Designing a minibinder against a VapC family toxin

The target is a VapC family toxin from a type II toxin-antitoxin system of Pseudomonadota. Its binding site is mostly helical and mixes hydrophobic and charged side chains.

Target sequence: MNFVLDASVALLWLVPGTNPAGVDYAGTILKALRDAQAVVPSLFALEVVNVAAKLESKGVVTEADVQRFIVLLGRLNIVTDHATSAHALGDTLNLARRYKLSAYDAAYELVYLYPGMR

Starting binder, 94 residues: DTAELVDEFRRRHPDAVPVPLARNAVLVVIALASPSGDVLEFVIPADEVPGDPDDYTDAQLLEVIREHDGWPELMDAAADSPDEQARVARRLAR

A model of the two together, with the target as the first chain:
Amino acid sequence: MNFVLDASVALLWLVPGTNPAGVDYAGTILKALRDAQAVVPSLFALEVVNVAAKLESKGVVTEADVQRFIVLLGRLNIVTDHATSAHALGDTLNLARRYKLSAYDAAYELVYLYPGMR
Amino acid sequence: DTAELVDEFRRRHPDAVPVPLARNAVLVVIALASPSGDVLEFVIPADEVPGDPDDYTDAQLLEVIREHDGWPELMDAAADSPDEQARVARRLAR
Repeated sequence: MNFVLDASVALLWLVPGTNPAGVDYAGTILKALRDAQAVVPSLFALEVVNVAAKLESKGVVTEADVQRFIVLLGRLNIVTDHATSAHALGDTLNLARRYKLSAYDAAYELVYLYPGMR
Repeated sequence: DTAELVDEFRRRHPDAVPVPLARNAVLVVIALASPSGDVLEFVIPADEVPGDPDDYTDAQLLEVIREHDGWPELMDAAADSPDEQARVARRLAR
């Protein structure tokens, strides 16, 4: 069974205090991933890493908390929806161009974040 | 299989002890830590560890890890975190 996972739900595994009302749901989703597959858009990983890095820099969570969170995400049954991002590498470059991001920085960040997925 | 990972780690490190490292409202982190410095970490849903894991015995913590289909995290995060290093050191000294 597949379901769509929102970055805001996954972030509650790292920092549940930002939305106490969502804690029970986030815990339910975490347990569901033992037997189910979450599907996410290609920007999911960038979104969660960007927020996690900001929270760490502000001292809201520790470096250890963030490192565990990133490893956890890599171990959970979370897959990118390639049907909406055909040629995920090409889509990464197109996003960098359209939003006036440094194409090098955007491409480098995505390659760094997904070792072995290419 | 978590139980196989625990058994293998304990065969290689028979003096390893379970250490609760971190907790939030959604998850609990419990490590198996050896005196040699090797650490194996487990992330467990918080509602599967009722109460305060610091009050659990070693046997209770091991049972939680072995019975939970958790996602182990093999890393030296405790070595880079002074607070977690201190928790491991206190547990090993018992």

On the target, the site includes the nonpolar W13, P16, V23, L30, V71, L72 and L76 and the basic K31, R34, R68 and R75. All structures here are computed, and every change in binding reflects how a prediction rates the interface, not a measurement. Each step mutates the running best, initially the starting binder.

Step 1 changes R to E at positions 23 and 66, and D to P at position 69. Neither arginine holds a steady target contact, and D69, in a loop, grazes the target's R34. Predicted binding is much weaker, and no reliable pose emerges. The contacts do not explain so large a loss.

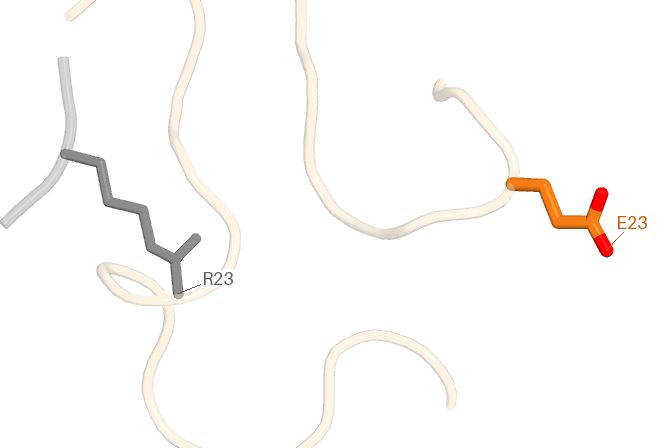
R to E at position 23, with no target residue near enough to draw; close-ups show old side chains gray, new ones orange and target residues blue. Dashes in these pictures mark polar contacts in a single prediction; the discussion ignores those that don't recur across predictions.

Step 2 changes E to A at position 84, where the helical glutamate forms a salt bridge with the target's R68. The variant comes out behind in the prediction. Alanine makes no steady contact, so the lost charge pair is the likely cost.

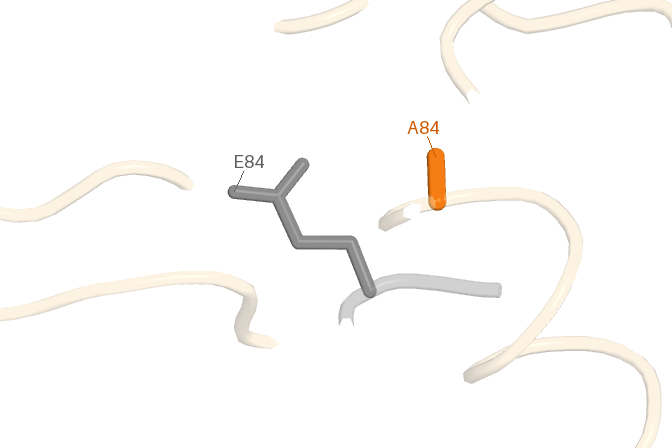
E to A at position 84, with no target residue within drawing range.

Step 3 changes L to S at position 21, A to R at 22, D to G at 47 and H to F at 68. The binder's L21 and A22 brush the target's R68, its H68 brushes R34, and D47 forms a salt bridge with K31. The result is a far poorer predicted binder that cannot be placed with confidence. Losing an acid and adding an arginine may both suit this basic surface badly.

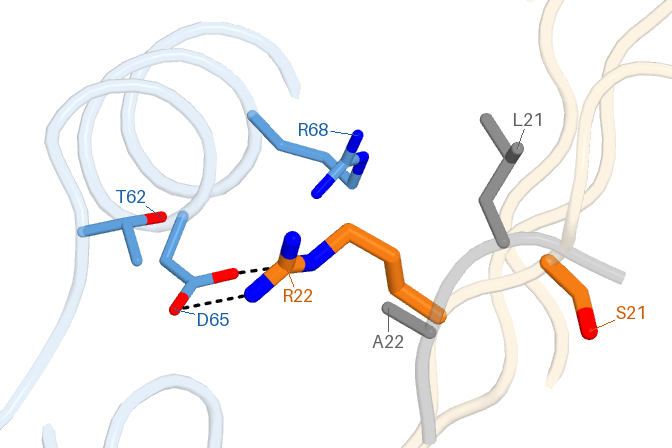
A to R at position 22 and L to S at 21, with target T62, D65 and R68.

Step 4 changes A to Y at position 25, a loop residue resting on the target's P16 and V23. By the score it is far inferior, and its pose is uncertain. The snug spot that holds a methyl group probably cannot take a ring without displacing the binder.

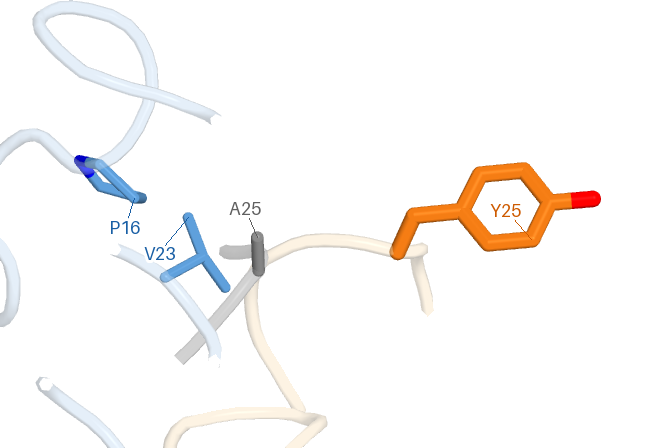
A to Y at position 25, overlaid on the earlier pose beside target P16 and V23.

Step 5 changes A to G at positions 22 and 77, E to D at 41 and E to S at 84. Both alanines lie at the edge of the target's R68, and both glutamates form salt bridges with it. The variant falls far behind in the prediction, with no dependable pose. Aspartate has less reach and serine no charge, which may loosen the hold on R68, though the flexible glycines could also contribute.

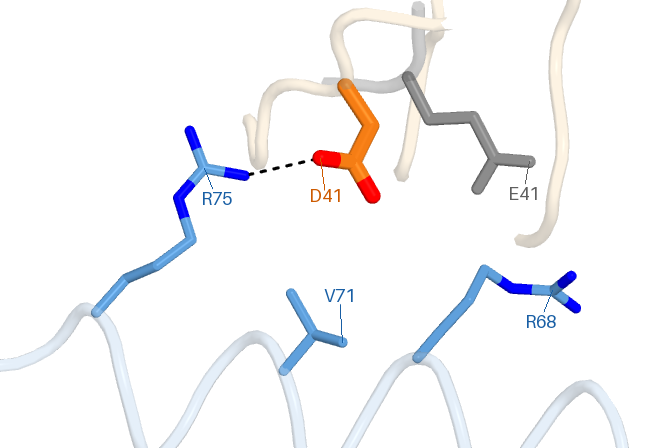
E to D at position 41, with target R68, V71 and R75.

Step 6 changes L to F at position 21, V to I at 26 and D to N at 47. L21 skims the target's R68, V26 lies against W13, P16, V23 and A26, and D47 pairs with K31. Predicted binding is much weaker, and the placement is unresolved. Crowding at 26 or the missing charge at 47 could be responsible.

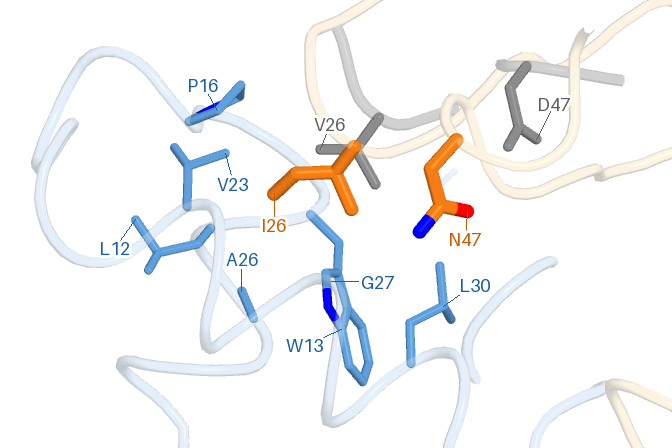
V to I at position 26 and D to N at 47, with target residues including W13, P16, V23 and A26.

Step 7 changes A to Y at position 22, N to H at 24, L to F at 27 and W to Y at 71. On the target, A22 grazes R68, N24 touches P16 and hydrogen-bonds to the W13 backbone, L27 meets W13, and W71 covers R34, L72, R75 and L76. This is a much poorer predicted binder. H24 keeps the hydrogen bond, Y22 leans on R68 and F27 also reaches L30 and L72, but Y71 loses L72 and R75, and V26 leaves P16. The added contacts apparently do not replace the original fit.

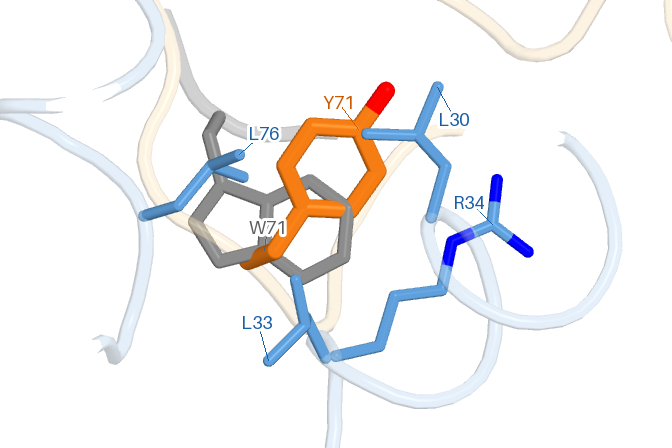
W to Y at position 71, with target L30, L33, R34 and L76.

Step 8 changes L to H at position 27, a strand residue lying against the target's W13. The variant is far inferior by the score and has no trustworthy pose. A polar ring is probably a poor substitute for leucine at this hydrophobic spot.

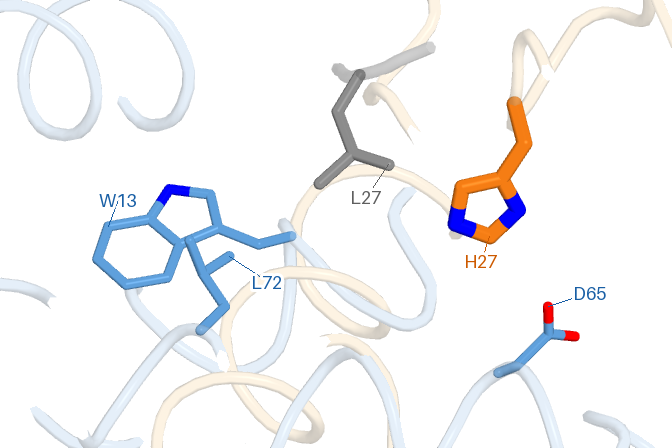
L to H at position 27, overlaid on the earlier pose with target W13, D65 and L72.

Step 9 changes E to R at position 48, the loop partner in a salt bridge with the target's R34. Predicted binding weakens sharply, leaving no convincing pose. The charge reversal likely turns attraction into repulsion.

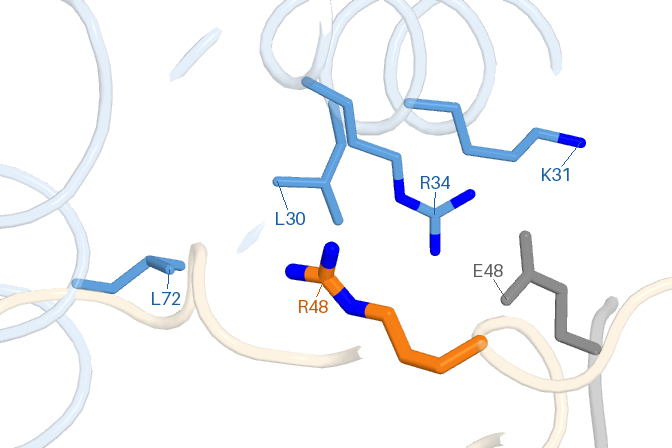
E to R at position 48, overlaid on the earlier pose with target L30, K31, R34 and L72.

Step 10 changes P to F at position 20, L to P at 74 and A to S at 79, none of which steadily touches the target. The variant comes out ahead in the prediction and becomes the running best. F20 stays off the interface, S79 grazes the target's A64, and the P74 backbone hydrogen-bonds to R75. The binder's D69 gains a salt bridge with R34, E73 packs against R75, and P72 meets L72 as V43 leaves it. Proline may steady this stretch, but its effect is not isolated.

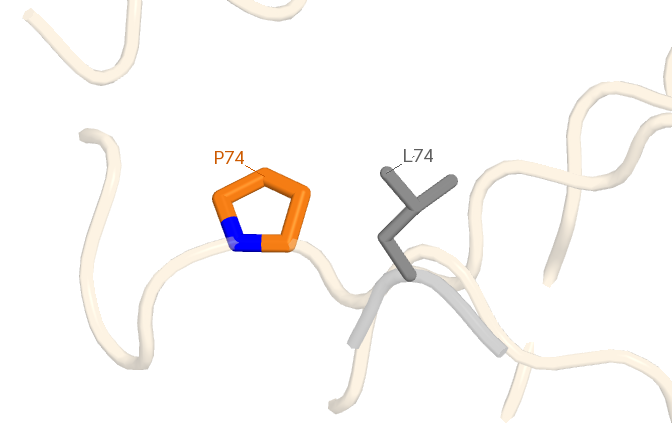
L to P at position 74, with no target residue close enough to show.

Step 11 changes D to A at position 47, and E to L at 73 and 84. These acids pair with the target's K31, R75 and R68 respectively, and E84 also sits near the like-charged D65. Predicted binding is much weaker. L73 settles against R68, V71 and L72, but A47 hardly reaches K31, L84 makes no steady contact, and D69 loses its bridge to R34. The broken charge pairs plausibly outweigh the new packing.

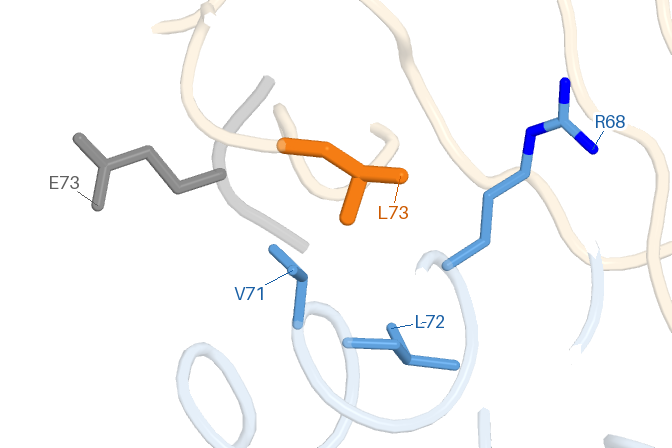
E to L at position 73, with target R68, V71 and L72.

Step 12 changes W to I at position 71, P to E at 74 and S to F at 79. W71 now rests on the target's L30, L33, R34 and L76, P74 bonds to R75, and S79 skims A64. The variant is inferior by the score. I71 only brushes L30, E74 brushes R75 and F79 brushes R68, so reduced packing and the lost hydrogen bond are both candidate causes.

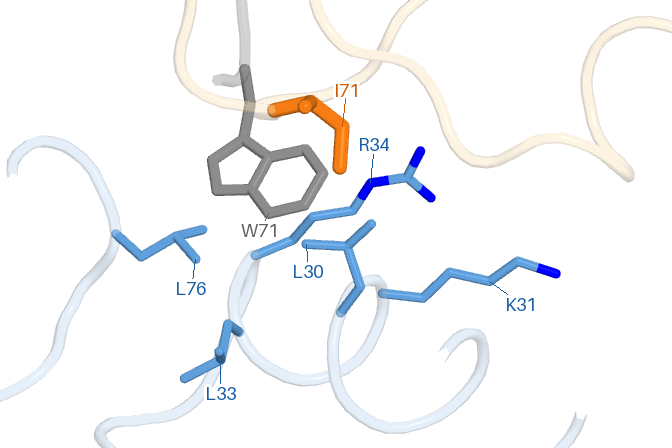
W to I at position 71, with target L30, K31, L33, R34 and L76.

Step 13 changes R to E at position 23, P to S at 35, H to T at 68 and A to R at 89, all without steady target contacts. This is a better predicted binder, and all four mutations carry forward. The new residues also stay off the target, while V26 gains contact with A26, V43 with L72 and P45 with L30. The benefit seems indirect. E23 also appeared in step 1, so that loss probably involved its companions.

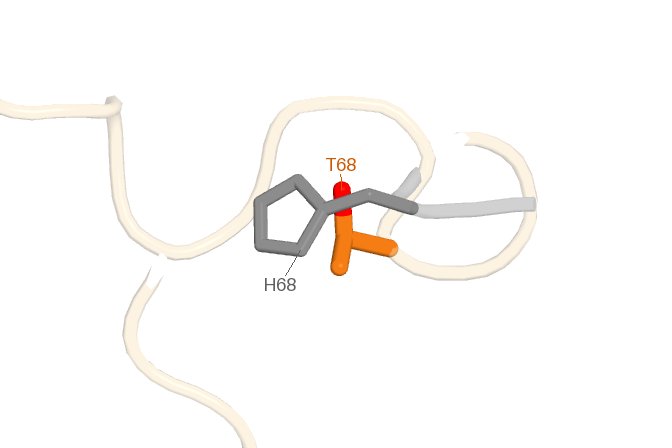
H to T at position 68, with no target residue near enough to appear.

Step 14 changes W to G at position 71, removing the side chain that spans the target's L30, L33, R34 and L76. The variant lands far behind in the prediction. Glycine scarcely meets R34, and the binder's M75 loses L72. This lone mutation suggests that the broad indole ring anchors the interface.

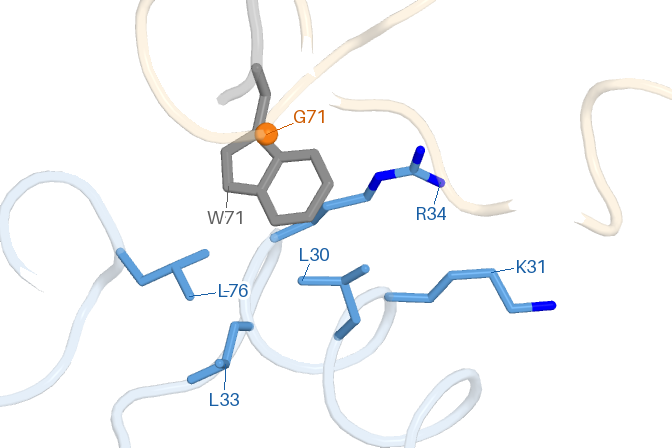
W to G at position 71, with target L30, K31, L33, R34 and L76.

Step 15 changes A to W at position 25, V to Y at 26 and W to M at 71. The small loop residues sit on the target's patch around P16 and V23, and W71 on the one around L30 and L76. Predicted binding is far weaker. W25 spreads from W13 to G27 and Y26 meets W13, L14 and L72, but the pose shifts. M71 only grazes R75, L27 leaves W13, and P45 leaves L30 and K31. The bulky loop may push the binder aside just as its anchor shrinks.

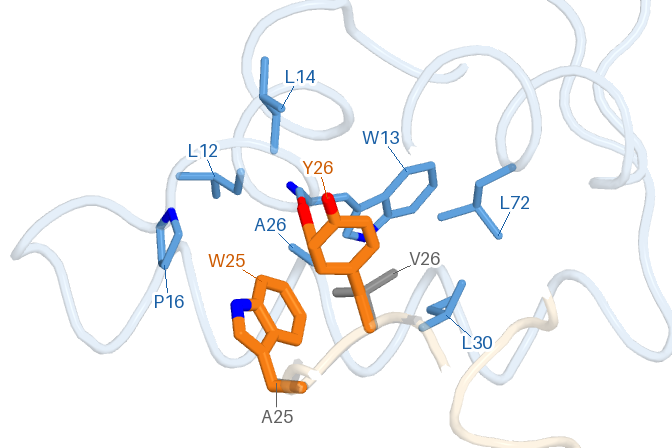
V to Y at position 26 and A to W at 25, with target residues including W13, L14, P16 and L72.

Step 16 changes only E to L at position 73, a strand residue that lies against the target's R75 and forms a salt bridge with it. The variant is superior by the score and becomes the running best. Leucine contacts V71, L72, R68 and R75, and the D69 backbone hydrogen-bonds to R34, although V26 loses W13 and W71 loses L33. Packing against nonpolar residues and the arginines' carbon chains seems worth more here than the charge pair. The loss in step 11 therefore probably came from the mutations at 47 and 84.

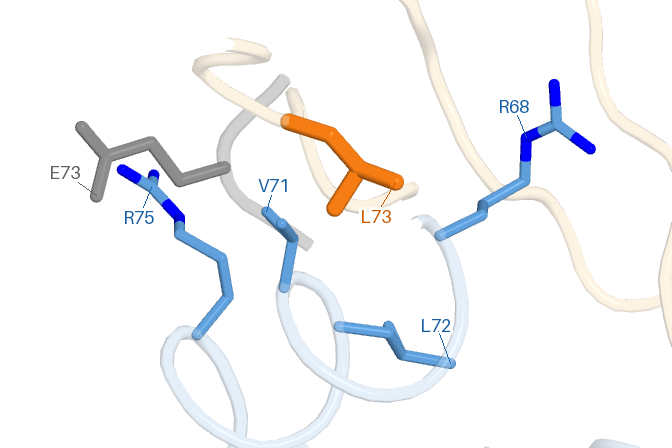
E to L at position 73, with target R68, V71, L72 and R75.

The overall best combines steps 10, 13 and 16. It is a far better predicted binder than the start, with a confidently modelled interface.

Final sequence: DTAELVDEFRRRHPDAVPVFLAENAVLVVIALASSSGDVLEFVIPADEVPGDPDDYTDAQLLEVIRETDGWPLPMDAASDSPDEQARVRRRLAR

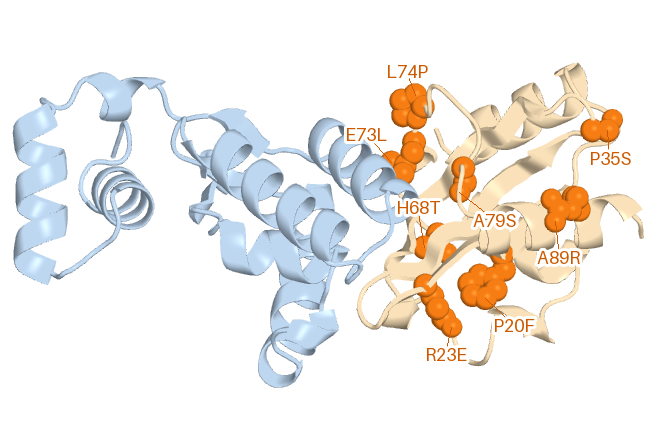
The final complex, with the target pale blue, the binder pale orange and side chains changed from the start as orange spheres.

Against this target, the predictions favor hydrophobic packing flanked by acids. The binder's position 71 does best with tryptophan, covering the target's L30, R34, L72 and L76, and position 73 prefers leucine beside V71 and L72. The patch around W13 and P16 suits a small residue at 25 and leucine at 27, with N24 and V26 retained alongside. Acids belong at 48, facing R34, and at 84, facing R68. They probably also help at 41, facing R68, and 47, facing K31, though those changed only in combination, as did the P74 retained beside R75. The predictions disfavor bulky rings at 25, a polar ring at 27, a positive charge at 48, loss of the acid at 84 and a smaller side chain at 71.